The nanobody covered a largely helical face of a putative bacterial pre-16S rRNA nuclease, together with the edge of an adjoining strand. This surface mixed aliphatic and aromatic side chains with polar groups and exposed backbone. The structures and binding outcomes described here were all computational predictions, not experimental measurements.

Target sequence: MTILGLDIGIKRTGVAISNEISSLCTPLDYISSKDNFLEKISKIIEDKKVEKIIIGLPKLLSGREGERAKYSRSISNLIKSKHKTIKVIMWDERLTTKQAEKYLKELDSNKRKIKDKIDSASAVLILENYLVSKGNL

Starting nanobody sequence: QVQLVESGGGLVQPGRSLRLSCAASGYIFRTLSMAWYRQAPGKQRELVASIFSGGTPLYADSVKGRFTISRDNGKNTVYLQMNSLKPEDTAVYYCNVLGRNYWGQGTQVTVSS

Residues were numbered sequentially along each chain, rather than by an antibody scheme, and all mutations were in the binder. Each mutant was built on and compared with the reference, the best design up to that point, initially the starting nanobody.

G54V+Y59I was strongly disfavored by the calculation, and no reliable binding mode emerged. In CDR2, binder G54 had formed a backbone hydrogen bond with C25 in the target strand, while Y59 only grazed target L107. A branched valine may have hindered the close approach of the two backbones, although the mutations were not separated.

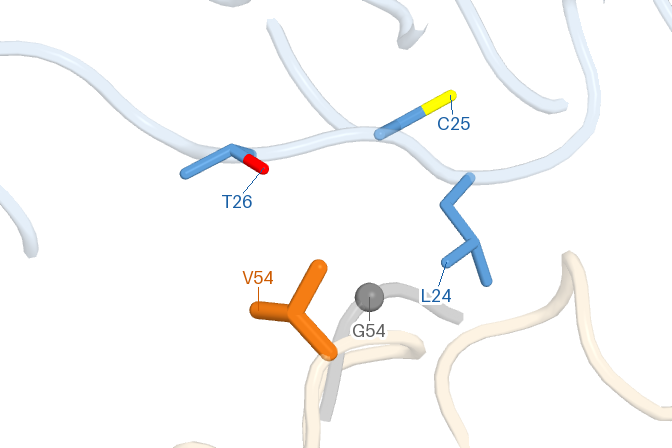
G54V beside target L24, C25 and T26, with the old side chain in gray, the new one in orange and target residues in blue. Throughout, dashed lines are the polar contacts of just the one model drawn; some don't hold up in repeat predictions, and the text doesn't count them.

With F52Y+G54R, predicted binding was much weaker and the pose became uncertain. Binder F52 in CDR2 had rested against target P27, A121 and V124. The mutant added a hydroxyl at this nonpolar patch and a long, charged side chain beside the strand, and either could have been responsible.

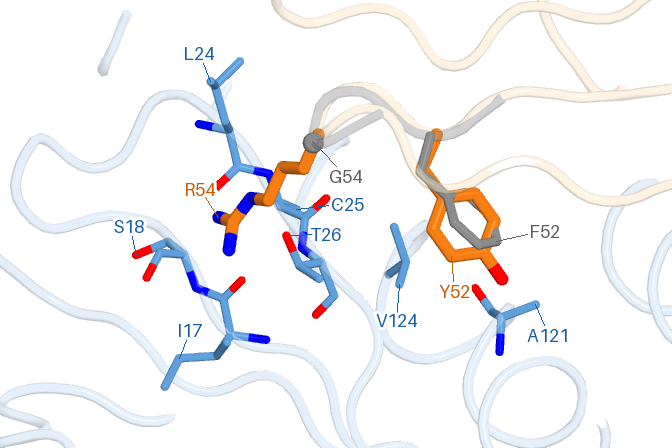
F52Y+G54R, overlaid on the reference pose, near target C25, T26, A121 and V124.

For T31Y+G54N, the modelled interface deteriorated sharply, leaving no dependable placement. Binder T31 in CDR1 had contacted target V132 and L137. Because G54 was again replaced, the tyrosine could not be judged on its own.

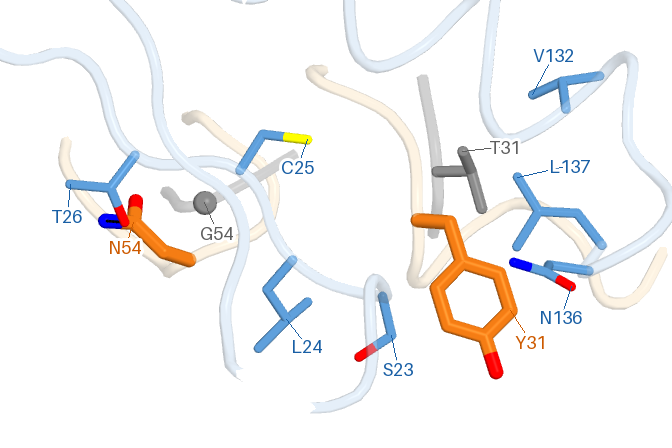
T31Y+G54N near target L24, C25, V132 and L137.

T31F+L58I was favored by the calculation and became the reference. Binder F31 kept the contact with target L137 and exchanged V132 for S23 and L24, while I58 in CDR2 lay against target L107 as leucine had. Binder I28 also reached target V132, and D61 formed a salt bridge with target K113. The larger ring plausibly covered more nonpolar surface, but the gain could not be assigned to either mutation.

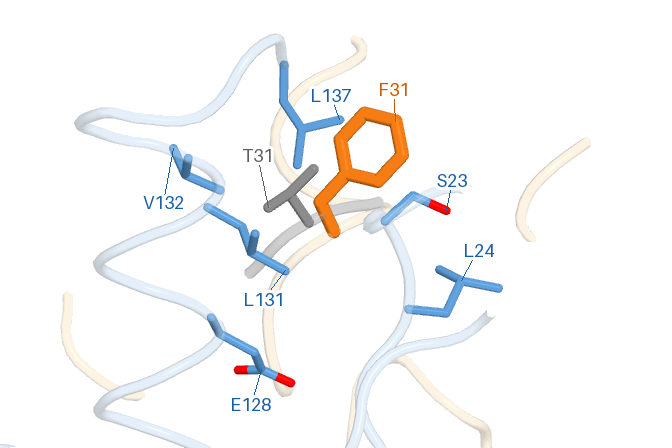
T31F among target S23, L24, V132 and L137.

G54N alone sent computed binding far down, with no trustworthy pose. This single change could account for the earlier result with T31Y+G54N. Glycine permits tight approaches and unusual backbone angles, either of which may have been needed for the hydrogen bond with target C25.

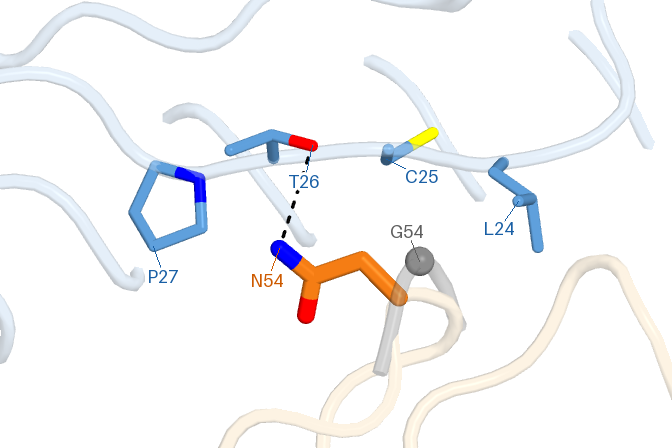
G54N beside target L24, C25, T26 and P27.

F31V+S33N was expected to reduce affinity greatly, and the binder could not be placed with confidence. Valine offered less surface for target S23, L24 and L137, while asparagine replaced a CDR1 serine that had bonded to target E128 through both backbone and side chain. Disturbing this polar pairing was a plausible cause, though not an isolated one.

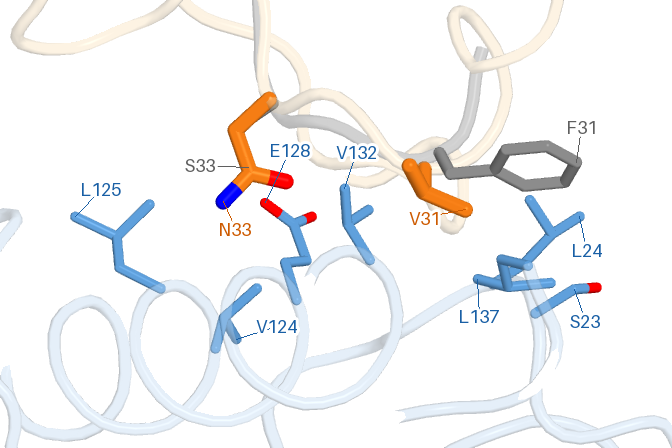
F31V+S33N, overlaid on the reference pose, near target L24, E128 and L137.

I58T made predicted binding much weaker. Binder T58 contacted target I118 instead of L107, and binder S50 lost its hydrogen bond and packing with target Y103. The smaller, more polar threonine probably suited this hydrophobic helical surface poorly.

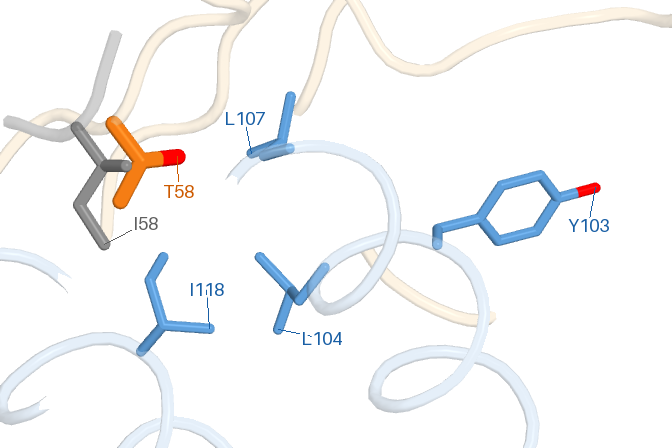
I58T near target Y103, L107 and I118.

The calculation strongly disfavored F52Y alone, for which it found no convincing pose. The only addition was a hydroxyl, suggesting that the site formed by target P27, A121 and V124 lacked room for it or a partner to bond with it.

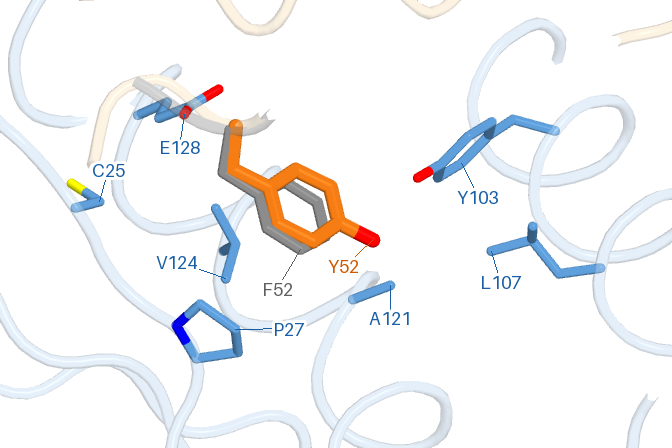
F52Y, overlaid on the reference pose, near target P27, A121 and V124.

Computed binding went down with L32R in CDR1. The arginine retained leucine's contact with target V132 and added a hydrogen bond to target N129, and binder L98 gained contact with target L125. However, binder I28 left target V132, and the salt bridge from binder D61 to target K113 disappeared. The new hydrogen bond apparently did not repay these losses.

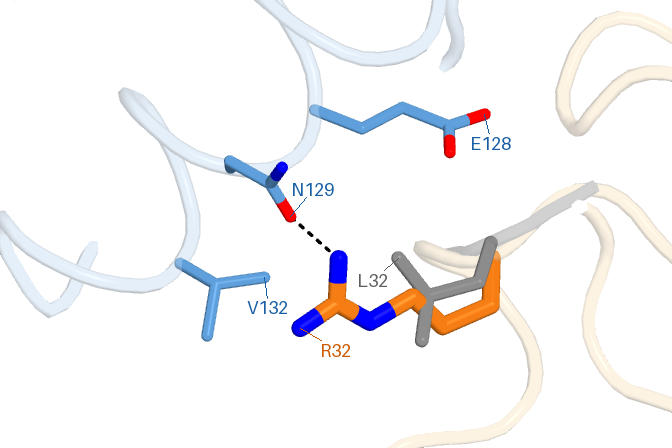
L32R beside target E128, N129 and V132.

The modelled interface deteriorated markedly with N101T in CDR3. Binder N101 had only brushed target Q99, and threonine made no consistent contact. Binder L98 gained contact with target L125, while L32 lost target V132. These small shifts did not explain the size of the effect.

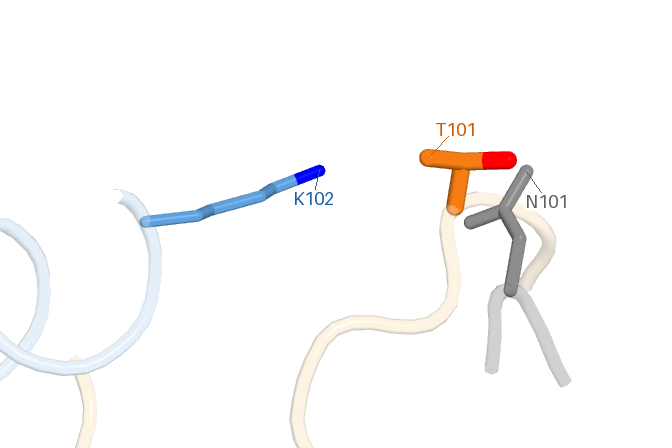
N101T near target K102, with the earlier binder overlaid on the mutant's pose.

F31T+G99D gave far weaker predicted binding and an unresolved pose. It removed the ring lying against target S23, L24 and L137 and placed a charge in CDR3, where binder G99 had scarcely reached target Q99. Since T31 had supported a pose in the starting design, the aspartate was the likelier cause, perhaps through repulsion from target E128, but it was not tested alone.

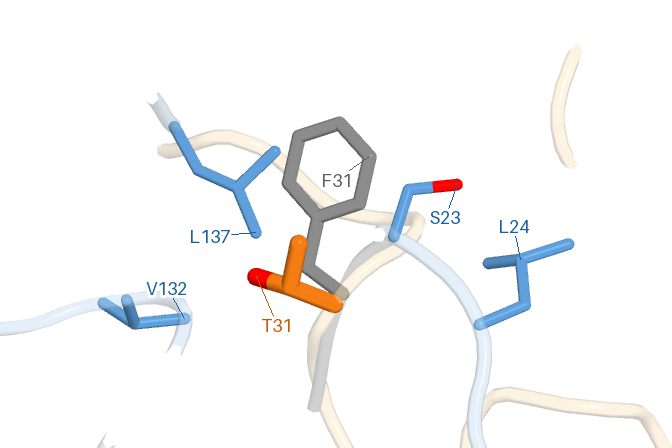
F31T, overlaid on the reference pose, near target S23, L24, V132 and L137.

R30E in CDR1 was expected to reduce affinity severely, and no reliable complex was obtained. Binder R30 had made only marginal contact with target L24, so the contacts offered no explanation. The charge reversal may have acted through loop shape or longer-range electrostatics.

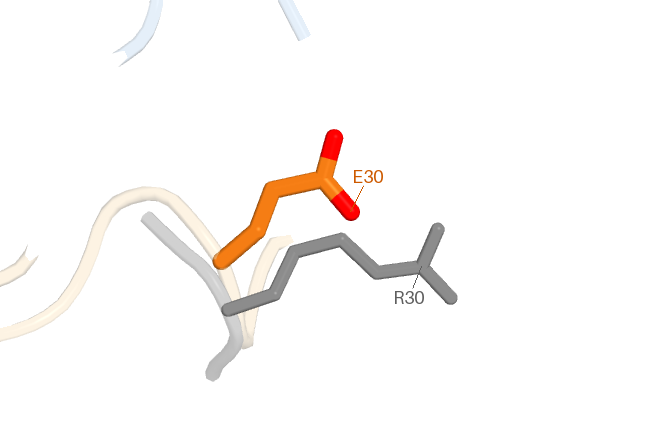
R30E, with no target residue close enough to be drawn.

Computed binding also dropped steeply with F52W, which left the binder's position in doubt. The bulkier indole may not have fitted against target P27, A121 and V124. Together with F52Y, this suggested a site closely matched to a plain phenyl ring.

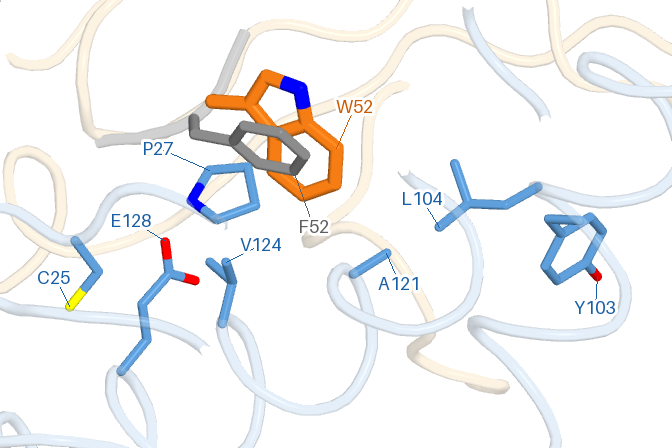
F52W near target P27, A121 and V124.

With G99L, the modelled interface improved, and this mutant became the reference. Where glycine had contributed almost nothing, binder L99 lay against target L125, E128 and N129, probably filling vacant space along the helix. Binder Y37 gained a hydrogen bond to target Q99, binder N96 packed against the same residue, and the backbone of binder L98 bonded to target T97. The improvement came despite loss of the salt bridge between binder D61 and target K113.

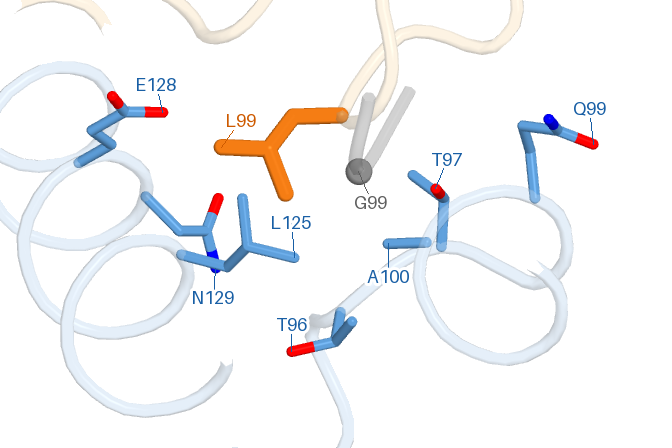
G99L among target Q99, L125, E128 and N129.

L98I in CDR3 was expected to enhance affinity and was carried forward. Binder I98 preserved the backbone hydrogen bond to target T97 and the packing against Y103, and added contacts with target A100 and L125. Branching nearer the backbone apparently fitted the space between these helical residues better.

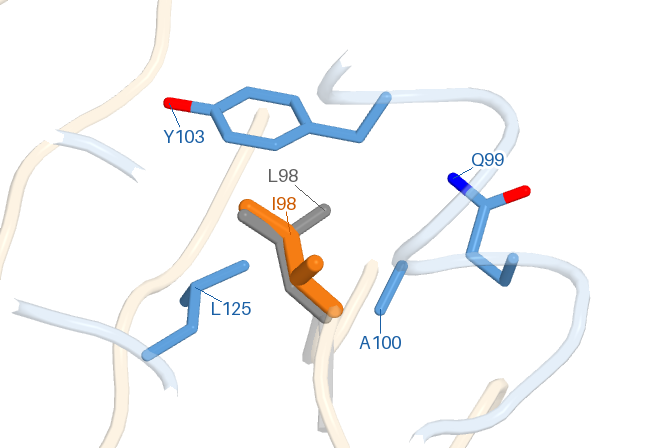
L98I among target Q99, A100, Y103 and L125.

S33K was heavily disfavored by the calculation and yielded no credible pose. Although lysine could in principle pair with target E128, binder S33 had already engaged that residue through two kinds of hydrogen bond. As with the asparagine tried earlier, a longer side chain may have disrupted this close geometry.

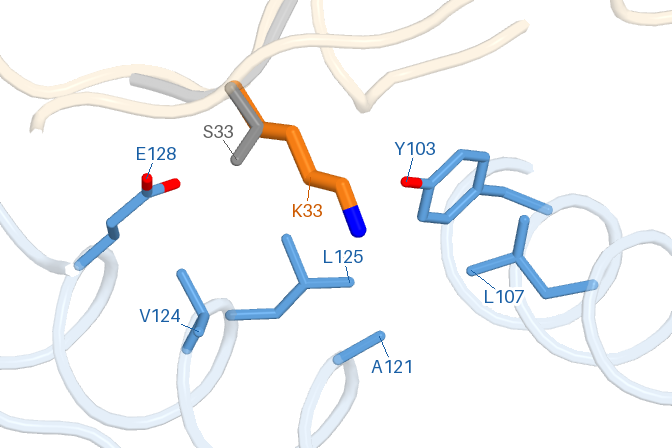
S33K, overlaid on the reference pose, near target V124, L125 and E128.

Predicted binding was weaker with I58Y. Binder Y58 contacted target L107 and I118, as isoleucine did in the current reference. Binder L47 gained contact with target E106, but F31 lost target L24. The larger ring may have shifted the binder without reaching new partners of its own.

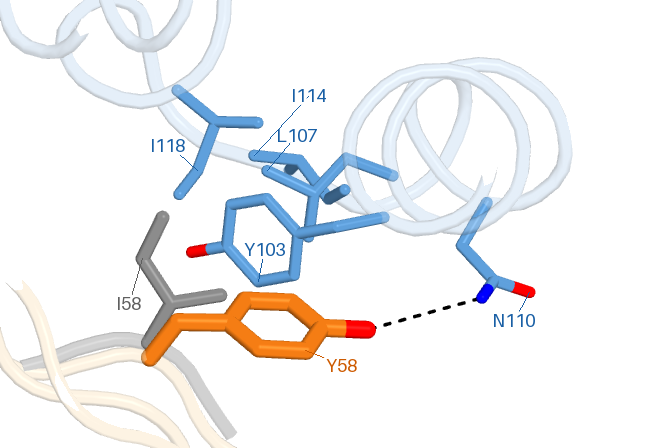
I58Y near target Y103, L107 and I118.

The best design overall carried T31F+L58I+L98I+G99L. Its predicted binding was much stronger than that of the starting nanobody, and its interface was modelled with confidence.

Final nanobody sequence: QVQLVESGGGLVQPGRSLRLSCAASGYIFRFLSMAWYRQAPGKQRELVASIFSGGTPIYADSVKGRFTISRDNGKNTVYLQMNSLKPEDTAVYYCNVILRNYWGQGTQVTVSS

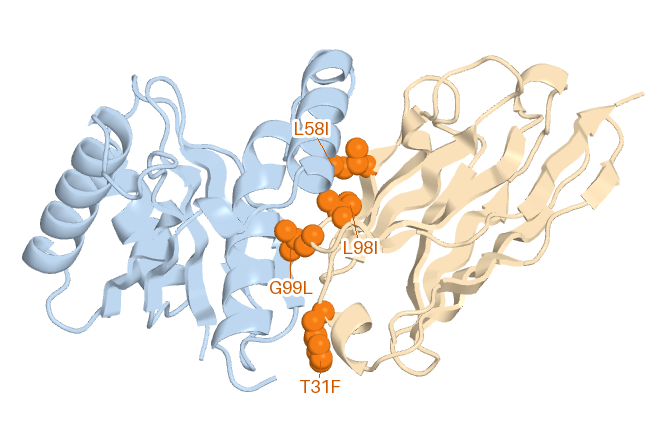
The final complex, with the target in pale blue, the binder in pale orange and side chains that differ from the start as orange spheres.

Overall, the predictions favored a compact polar center surrounded by well-fitted hydrophobic side chains. At that center, binder S33 and S53 bonded to target E128, while S53 and G54 engaged the backbone of target C25. Around it, the preferred binder residues were phenylalanine at 52 against target P27, A121 and V124, and a medium-sized aliphatic residue at 58 against target L107 and I118. In CDR3, isoleucine at 98 and leucine at 99 covered target A100, Y103, L125 and N129. In CDR1, L32 lay against target V132 and F31 against L24 and L137, although the benefit of F31 was never isolated.

The predictions argued against replacing binder G54, lengthening S33, enlarging F52, or placing arginine at 32 or threonine or tyrosine at 58. They also favored retaining binder R30 and N101, whose sparse contacts gave little warning of their sensitivity to mutation.